Target, a water stress and hypersensitive response domain-containing protein from Vulcanisaeta (possibly one domain of it): MSGLAFKAVGIRYDYLHAERLQLIPQQTPITFNVNLVIGPNALVRGDVVEIPFSLAASSNPSLVNISIRGALVIQGDAKQIEDIAKSINSGKPPQFVQVMIGQYVFFEVNLLLKELGIPPAMPITPQPQQRQGEGIMYA

Starting design, a 94-residue minibinder: GIRAYVDDDDDGFYLRVDYDDDDDDEPRSFELYLDFDDDDDSGETNMQFDMVPVPKSEENEELFFQFMIAFLRFVYGDDFDEEAVRRIVDYLFN

Folding the sequences together gives this model.
Amino acid sequence: MSGLAFKAVGIRYDYLHAERLQLIPQQTPITFNVNLVIGPNALVRGDVVEIPFSLAASSNPSLVNISIRGALVIQGDAKQIEDIAKSINSGKPPQFVQVMIGQYVFFEVNLLLKELGIPPAMPITPQPQQRQGEGIMYA
Amino acid sequence: GIRAYVDDDDDGFYLRVDYDDDDDDEPRSFELYLDFDDDDDSGETNMQFDMVPVPKSEENEELFFQFMIAFLRFVYGDDFDEEAVRRIVDYLFN
Repeated sequence: MSGLAFKAVGIRYDYLHAERLQLIPQQTPITFNVNLVIGPNALVRGDVVEIPFSLAASSNPSLVNISIRGALVIQGDAKQIEDIAKSINSGKPPQFVQVMIGQYVFFEVNLLLKELGIPPAMPITPQPQQRQGEGIMYA
Repeated sequence: GIRAYVDDDDDGFYLRVDYDDDDDDEPRSFELYLDFDDDDDSGETNMQFDMVPVPKSEENEELFFQFMIAFLRFVYGDDFDEEAVRRIVDYLFN
């Protein structure tokens, strides 16, 4: 049942914040932890649903903060729109909504990082902990 | 070559892009796992992941581009402007 055809899909950003908390005086490795929240309340207007979201990204070490809020806007068949809104309002956003918001904000985070002079960031694979040397001696 | 793998279920979304350069010295792979943590008390859905800046290089630009193409293809099939994505990625890496 692949009938997910929409008239329009887009994003509206209501708040964008990007901040370098201090100068980075030397090459410092940084990792961003990103938390994306979808919902809780979708707004339906006829054949349009607006799905609020917010994102917070912070670095370790604490040198950079990014915050984004906005809404994913979908226009389509009124029944589809109503079903999407019901899923959002019950805390179960359809997966395509989650992935659509994800790709929009992934680009936007990187546009903001570029404004701060930070190279593009990519998701990291969970890495197995590297074993430290085993310097246990009996003597 | 470039290969993309997508797996989705009720609790998450997984995307992996494998990149094997002509050199074959270090095949590279980038993974994204979005784990959706339902919270019925608040009505919110949370996704968490980590990101790291990568050095600007033609190889990393191509990896970034291919990761985004796989992401968009999952969402839109073939209904997106691949050249526009290339321009944005080029902007990010230059």

The site combines a target strand (T31 to I38), a target helix (Q95 to E115) and a proline-rich target segment (P119 to T125). The binder pairs its fourth strand with the target strand and lays its two helices against the target helix. All structures and binding effects here are computed, and only experiment could confirm them.

Each variant is made from the baseline, the best design so far, and compared with it. Residues belong to the binder unless marked as the target's.

## Variant 1

The E31->A/F36->L variant is predicted to bind more avidly than the starting design. In strand 3, E31 rested against target T125, whereas A31 makes backbone hydrogen bonds to target P123, I124 and T125. Loop residue 36 keeps target Q98 and adds target Q95. The new backbone pairing may outweigh a lost salt bridge from D38 to target K92. Both mutations enter the baseline.

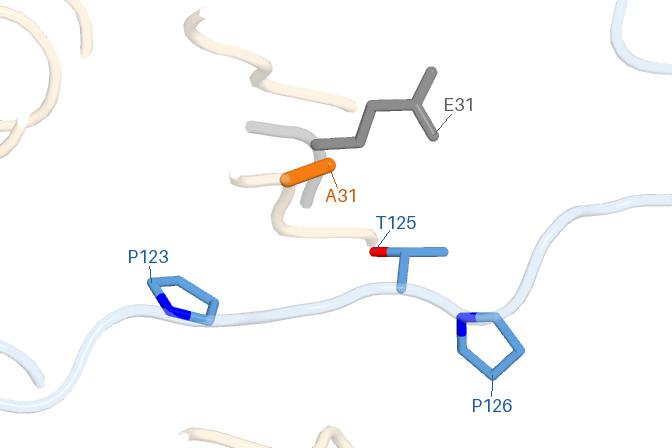
E31->A near target P123, T125 and P126, with the old side chain gray, the new one orange and target residues blue. These views use one predicted model apiece and draw its polar contacts as dashes; the description keeps to bonds found in a majority of the models.

## Variant 2

For N46->E/M47->L/M68->Y/F71->W, the computed change in binding is an increase. In helix 1, Y68 keeps target F106 and F107 and adds a hydrogen bond to target Q103, while W71 bonds to the backbone of target V99 and reaches target F106. Aromatics that also donate hydrogen bonds plausibly suit this partly polar surface. In strand 4, E46 stays peripheral and L47 gives up target I38 and Q98. All four mutations carry forward.

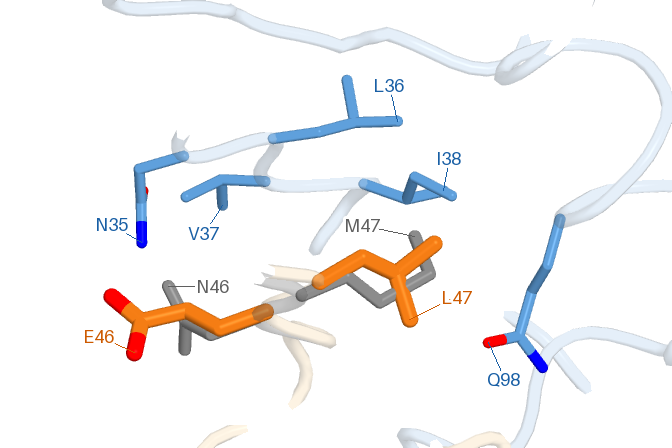
M47->L and N46->E beside target N35 to I38 and Q98.

## Variant 3

The F13->M/F30->W/F49->T/L92->I variant is expected to bind far less strongly. Residue 13 in strand 2 shifts from target V99 to Q95, I92 in helix 2 loses target K114, and A31 loses two backbone bonds. W30 and T49 keep their partners, though threonine offers target V34 much less hydrophobic surface, which may contribute.

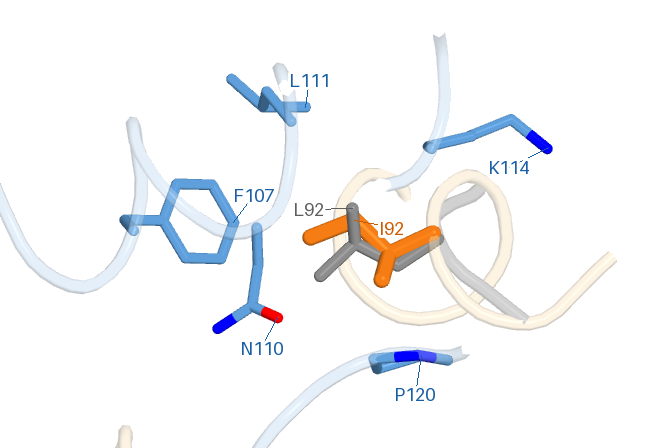
L92->I among target F107, N110, L111, K114 and P120.

## Variant 4

As modelled, A4->T/Y5->W/Q48->S/L72->T binds about as tightly as the baseline and is not retained. The two strand 1 positions lose contact with the target's C-terminal tail, while S48 still meets target N35. T72 gains a hydrogen bond to target Q103 as Y68 loses one, possibly an even exchange.

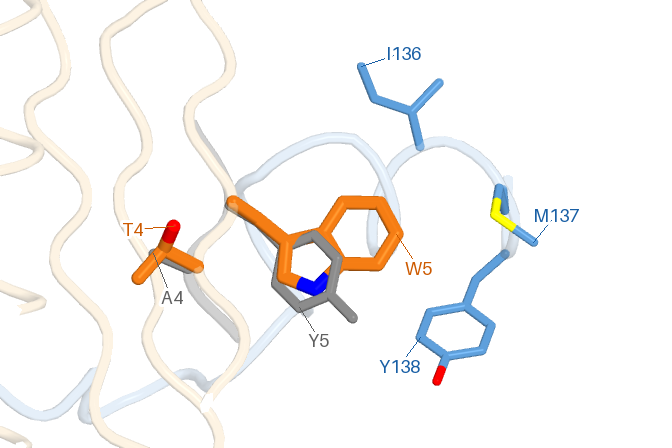
Y5->W and A4->T with target I136, M137 and Y138.

## Variant 5

Put simply, T45->A/Y76->F is predicted to stick just as before, and the baseline stands. A45 in strand 4 preserves the backbone bond to target I38 and the contact with target P93. F76 in helix 1 trades hydrogen bonds to target Q103 and Y104 for packing against the latter. Neither hydroxyl appears essential.

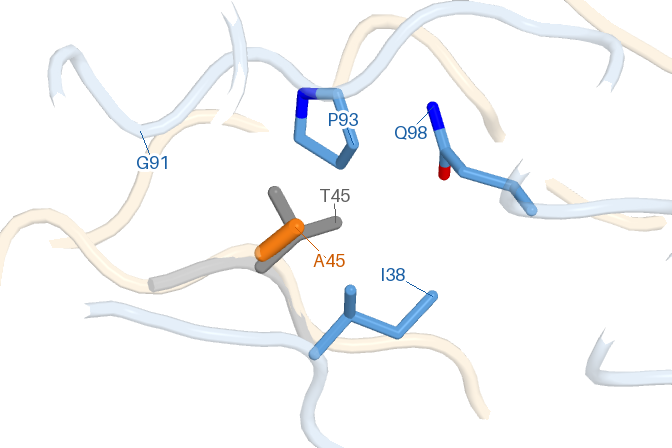
T45->A near target I38, G91, P93 and Q98.

## Variant 6

The Q48->Y/V54->I/W71->V/F74->L variant is predicted to bind far less avidly. V71 loses the indole's hydrogen bond and packing, only grazing target Q103, and L74 leaves target M1 and V99. Y48 loosens its contact with target N35, while I54 keeps its partners. Shrinking two helix 1 aromatics is a plausible cause, though neither change is isolated.

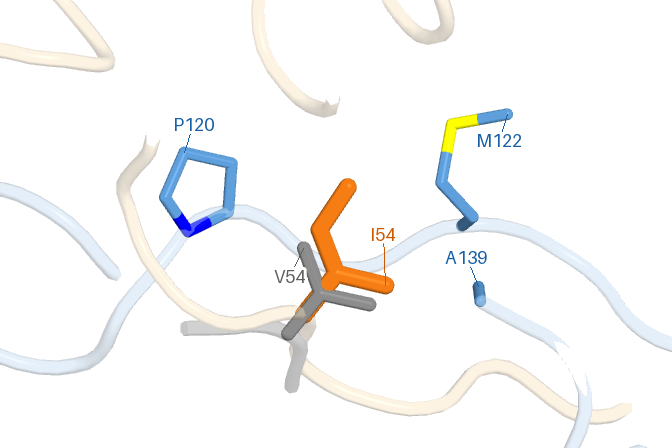
V54->I with target P120, M122 and A139.

## Variant 7

For Q48->F/V54->Y, computed binding decreases. F48 still meets target N35, and loop residue Y54 still engages target P120 and M122. A31 loses its backbone bond to target P123, so added bulk may disturb the neighbouring pairing, but the mutated residues' own contacts do not explain the decline.

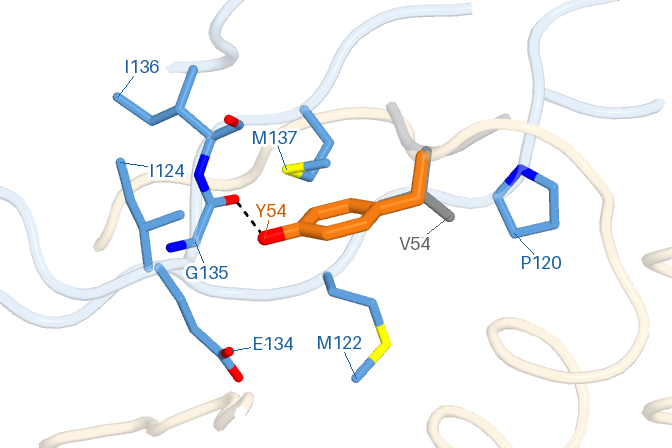
V54->Y with target P120, M122, I124 and E134 to M137.

## Variant 8

The F74->T/V75->Q variant is expected to bind about as strongly as the baseline and is not adopted. T74 loses target M1 and only brushes target V99, while Q75 still lies against target V99 and M100. D8 gains a hydrogen bond to target Q95. The ring at 74 seems dispensable, which points toward residue 71 as the costlier helix change in variant 6.

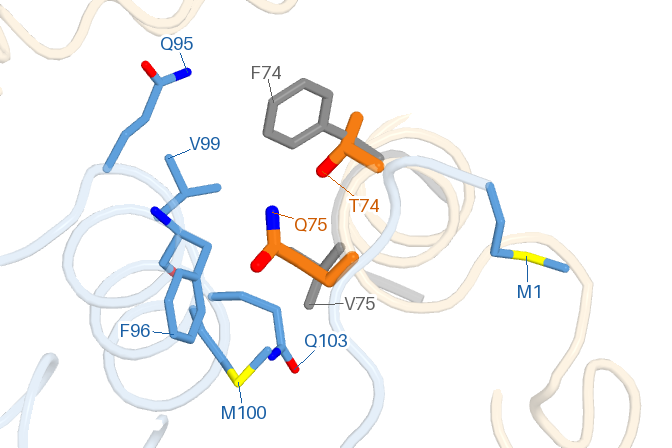
V75->Q and F74->T near target M1, V99, M100 and Q103.

## Variant 9

As modelled, A31->G/D50->N/P53->T/W71->F binds less tightly than the baseline. G31 keeps its backbone bonds, but N50 in strand 4 loses target T31 and the hydrogen bond to target N33. T53 gains hydrogen bonds to target I30 while surrendering hydrophobic contact with target I30, F32 and I118. F71 cannot donate the bond to target V99. Any of these losses could matter.

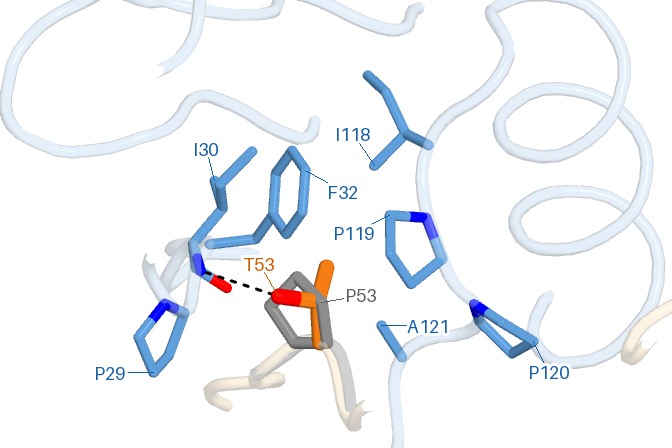
P53->T among target I30, F32 and I118 to A121.

## Variant 10

With F13->L/D50->N/W71->F/I88->R, the binder is predicted to stick less tightly. L13 still touches target V99, and R88 in helix 2 still touches target F107. The hydrogen bonds from residues 50 and 71 disappear again, as do those from D9 to target Q95 and Y76 to target Y104. The two mutations shared with variant 9 are candidate causes, but remain unseparated.

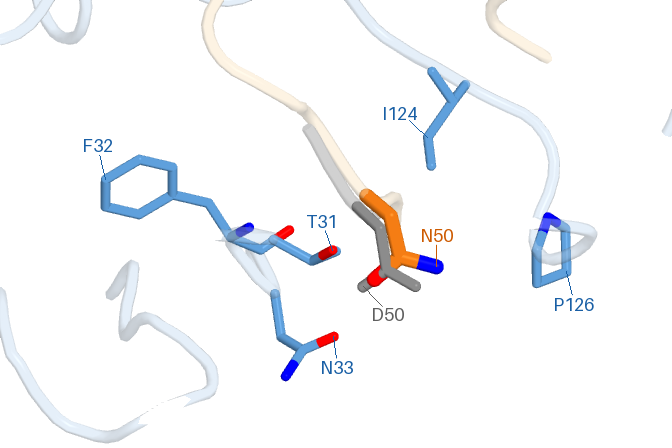
D50->N beside target T31, F32, N33, I124 and P126.

## Variant 11

The A4->V/F30->Y/D50->N/I88->R variant is predicted to bind more avidly, and it becomes the baseline. V4 pairs its backbone with target I136 and contacts target Y138, Y30 adds target I124 to its contact with target M122, and Y14 reaches target R131. R88 stays on target F107, and here N50 retains the hydrogen bond to target N33.

Because D50->N and I88->R also occur in variant 10, that decline more likely reflects F13->L or W71->F, and this gain may come from positions 4 and 30.

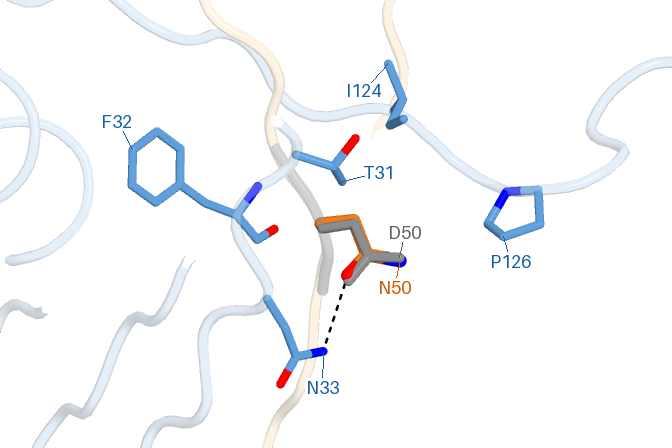
D50->N with target T31, F32, N33, I124 and P126.

## Variant 12

For D7->I/Y14->E/P53->F/Y76->W, the computed effect is a decrease in binding. I7 has no steady partner, and E14 largely releases target R131. W76 replaces two hydrogen bonds with packing, and F53 additionally reaches target L113 and A121. The larger rings may fit poorly despite touching more, or the weakened tail contacts may matter.

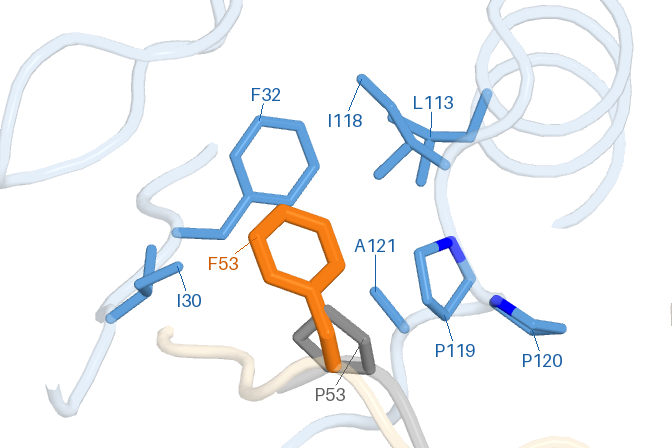
P53->F among target I30, F32, L113 and I118 to A121.

## Variant 13

The L32->Q/F49->V/R73->N/F93->L variant is expected to bind much less strongly. Q32, V49 and L93 retain target P123, V34 and P120 respectively, but N73 loses target Y138, and F13, Y14 and L36 each lose a contact. As in variant 3, a smaller residue 49 accompanies F13 leaving target V99, suggesting that the F49 ring supports the surrounding interface.

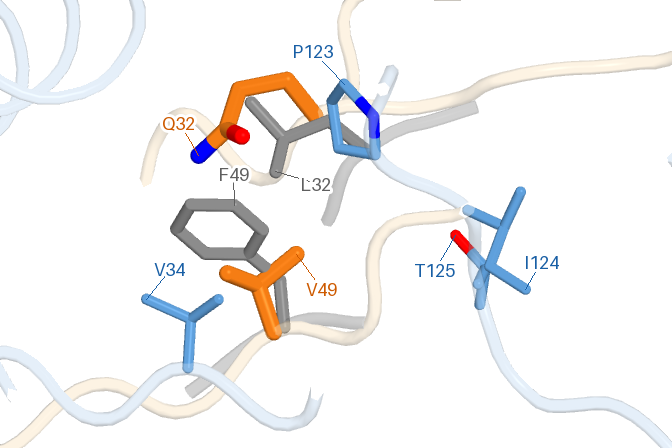
F49->V and L32->Q near target V34 and P123 to T125.

## Variant 14

As modelled, L36->F/M51->L binds about as tightly as the baseline, which is kept. L51 reproduces methionine's backbone bond to target F32 and its packing among target V34, F106 and A121 to P123, so either aliphatic residue seems adequate. F36 adds target V99 without evident benefit, hinting that E31->A mattered more in variant 1.

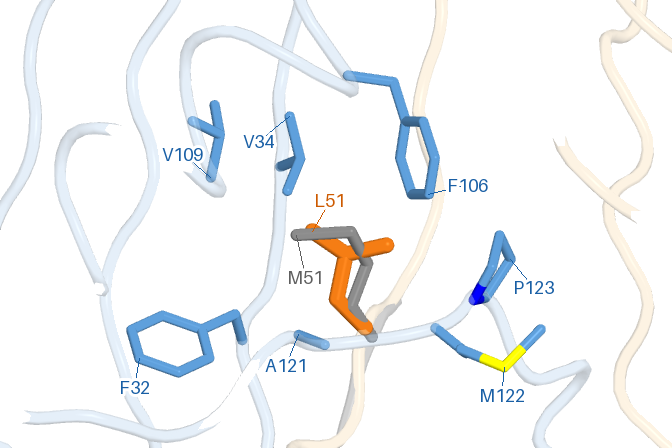
M51->L among target F32, V34, F106 and A121 to P123.

## Variant 15

Put simply, I2->Y/F13->V/T45->G/F67->L is predicted to loosen the binder's hold. Y2 makes no steady contact, V13 moves from target V99 to Q95, and G45 loses target P93. L67 in helix 1 keeps target M122 but loses target F106 and P123. The three smaller residues probably thin the hydrophobic packing.

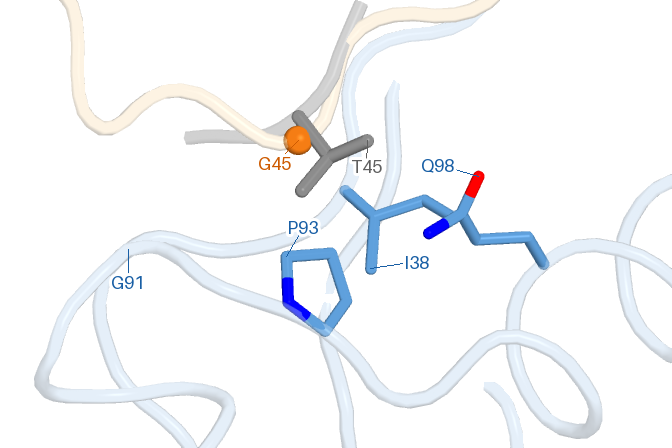
T45->G near target I38, G91, P93 and Q98.

## Variant 16

The V6->Y/Y14->V/T45->W/N94->W variant is predicted to bind less avidly. Y6 and V14 lose target G135 and R131 respectively, and terminal W94 remains marginal. W45 spreads over target G91, K92 and P93. As in variant 12, the decline accompanies replacement of Y14, although crowding at 45 is also possible.

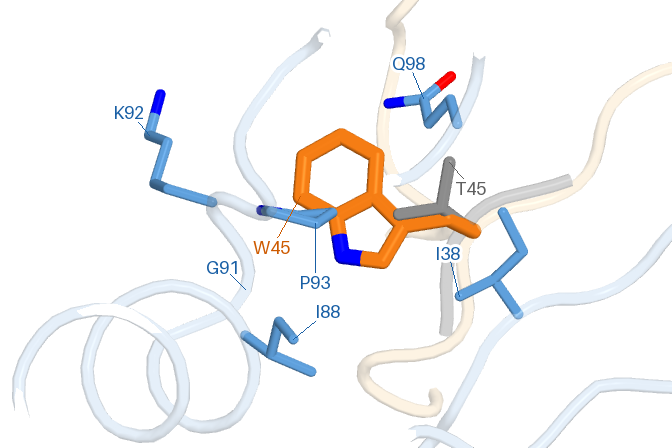
T45->W with target I38, I88, G91 to P93 and Q98.

## Variant 17

For D9->M/P53->F/F64->L/L72->K, computed binding falls sharply. M9 keeps its backbone bond to target Q95, and F53 again widens its contacts. L64 in helix 1 loses target F107, N110 and P120. K72 stays against target Q103, but Y68 and Y76 lose their hydrogen bonds to it. Weaker helix packing may compound a cost of replacing P53.

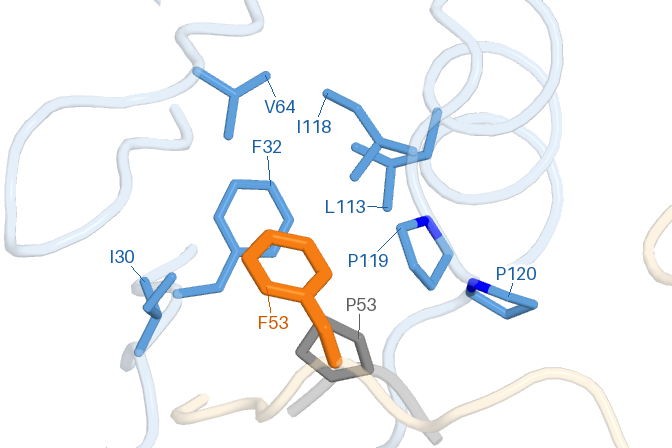
P53->F among target I30, F32, V64, L113 and I118 to P120.

## The final design

Variant 11 is the best design overall, with predicted binding far better than at the start. It accumulates A4->V/F30->Y/E31->A/F36->L/N46->E/M47->L/D50->N/M68->Y/F71->W/I88->R.

Final sequence: GIRVYVDDDDDGFYLRVDYDDDDDDEPRSYALYLDLDDDDDSGETELQFNMVPVPKSEENEELFFQFYIAWLRFVYGDDFDEEAVRRRVDYLFN

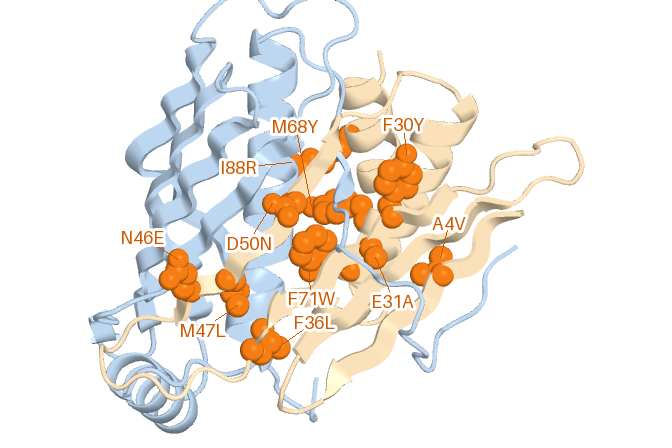
The final complex, with the target pale blue, the binder pale orange and side chains that differ from the start as orange spheres.

## What this target wants

The predictions favor extensive backbone pairing: strand 4 along target F32 to I38, A31 against target P123 to T125, and V4 against target I136. Around this they favor hydrophobic packing, with F49 on target V34, F13 on target V99, methionine or leucine at 51, and compact P53 near target F32 and I118. F64 and F67 bridge the target's helix and proline-rich segment. Aromatics with polar groups suit positions 68 and 71 near target Q103, and possibly 14 and 30.

Positions 36, 72, 74 and 75 tolerate some change, as do 45 and 76 when only trimmed. The predictions argue against shrinking residues 13, 49, 64, 67 or 71, replacing P53 or Y14, or enlarging 48 and 54 together. Since every variant combines mutations, these individual assignments remain inferences.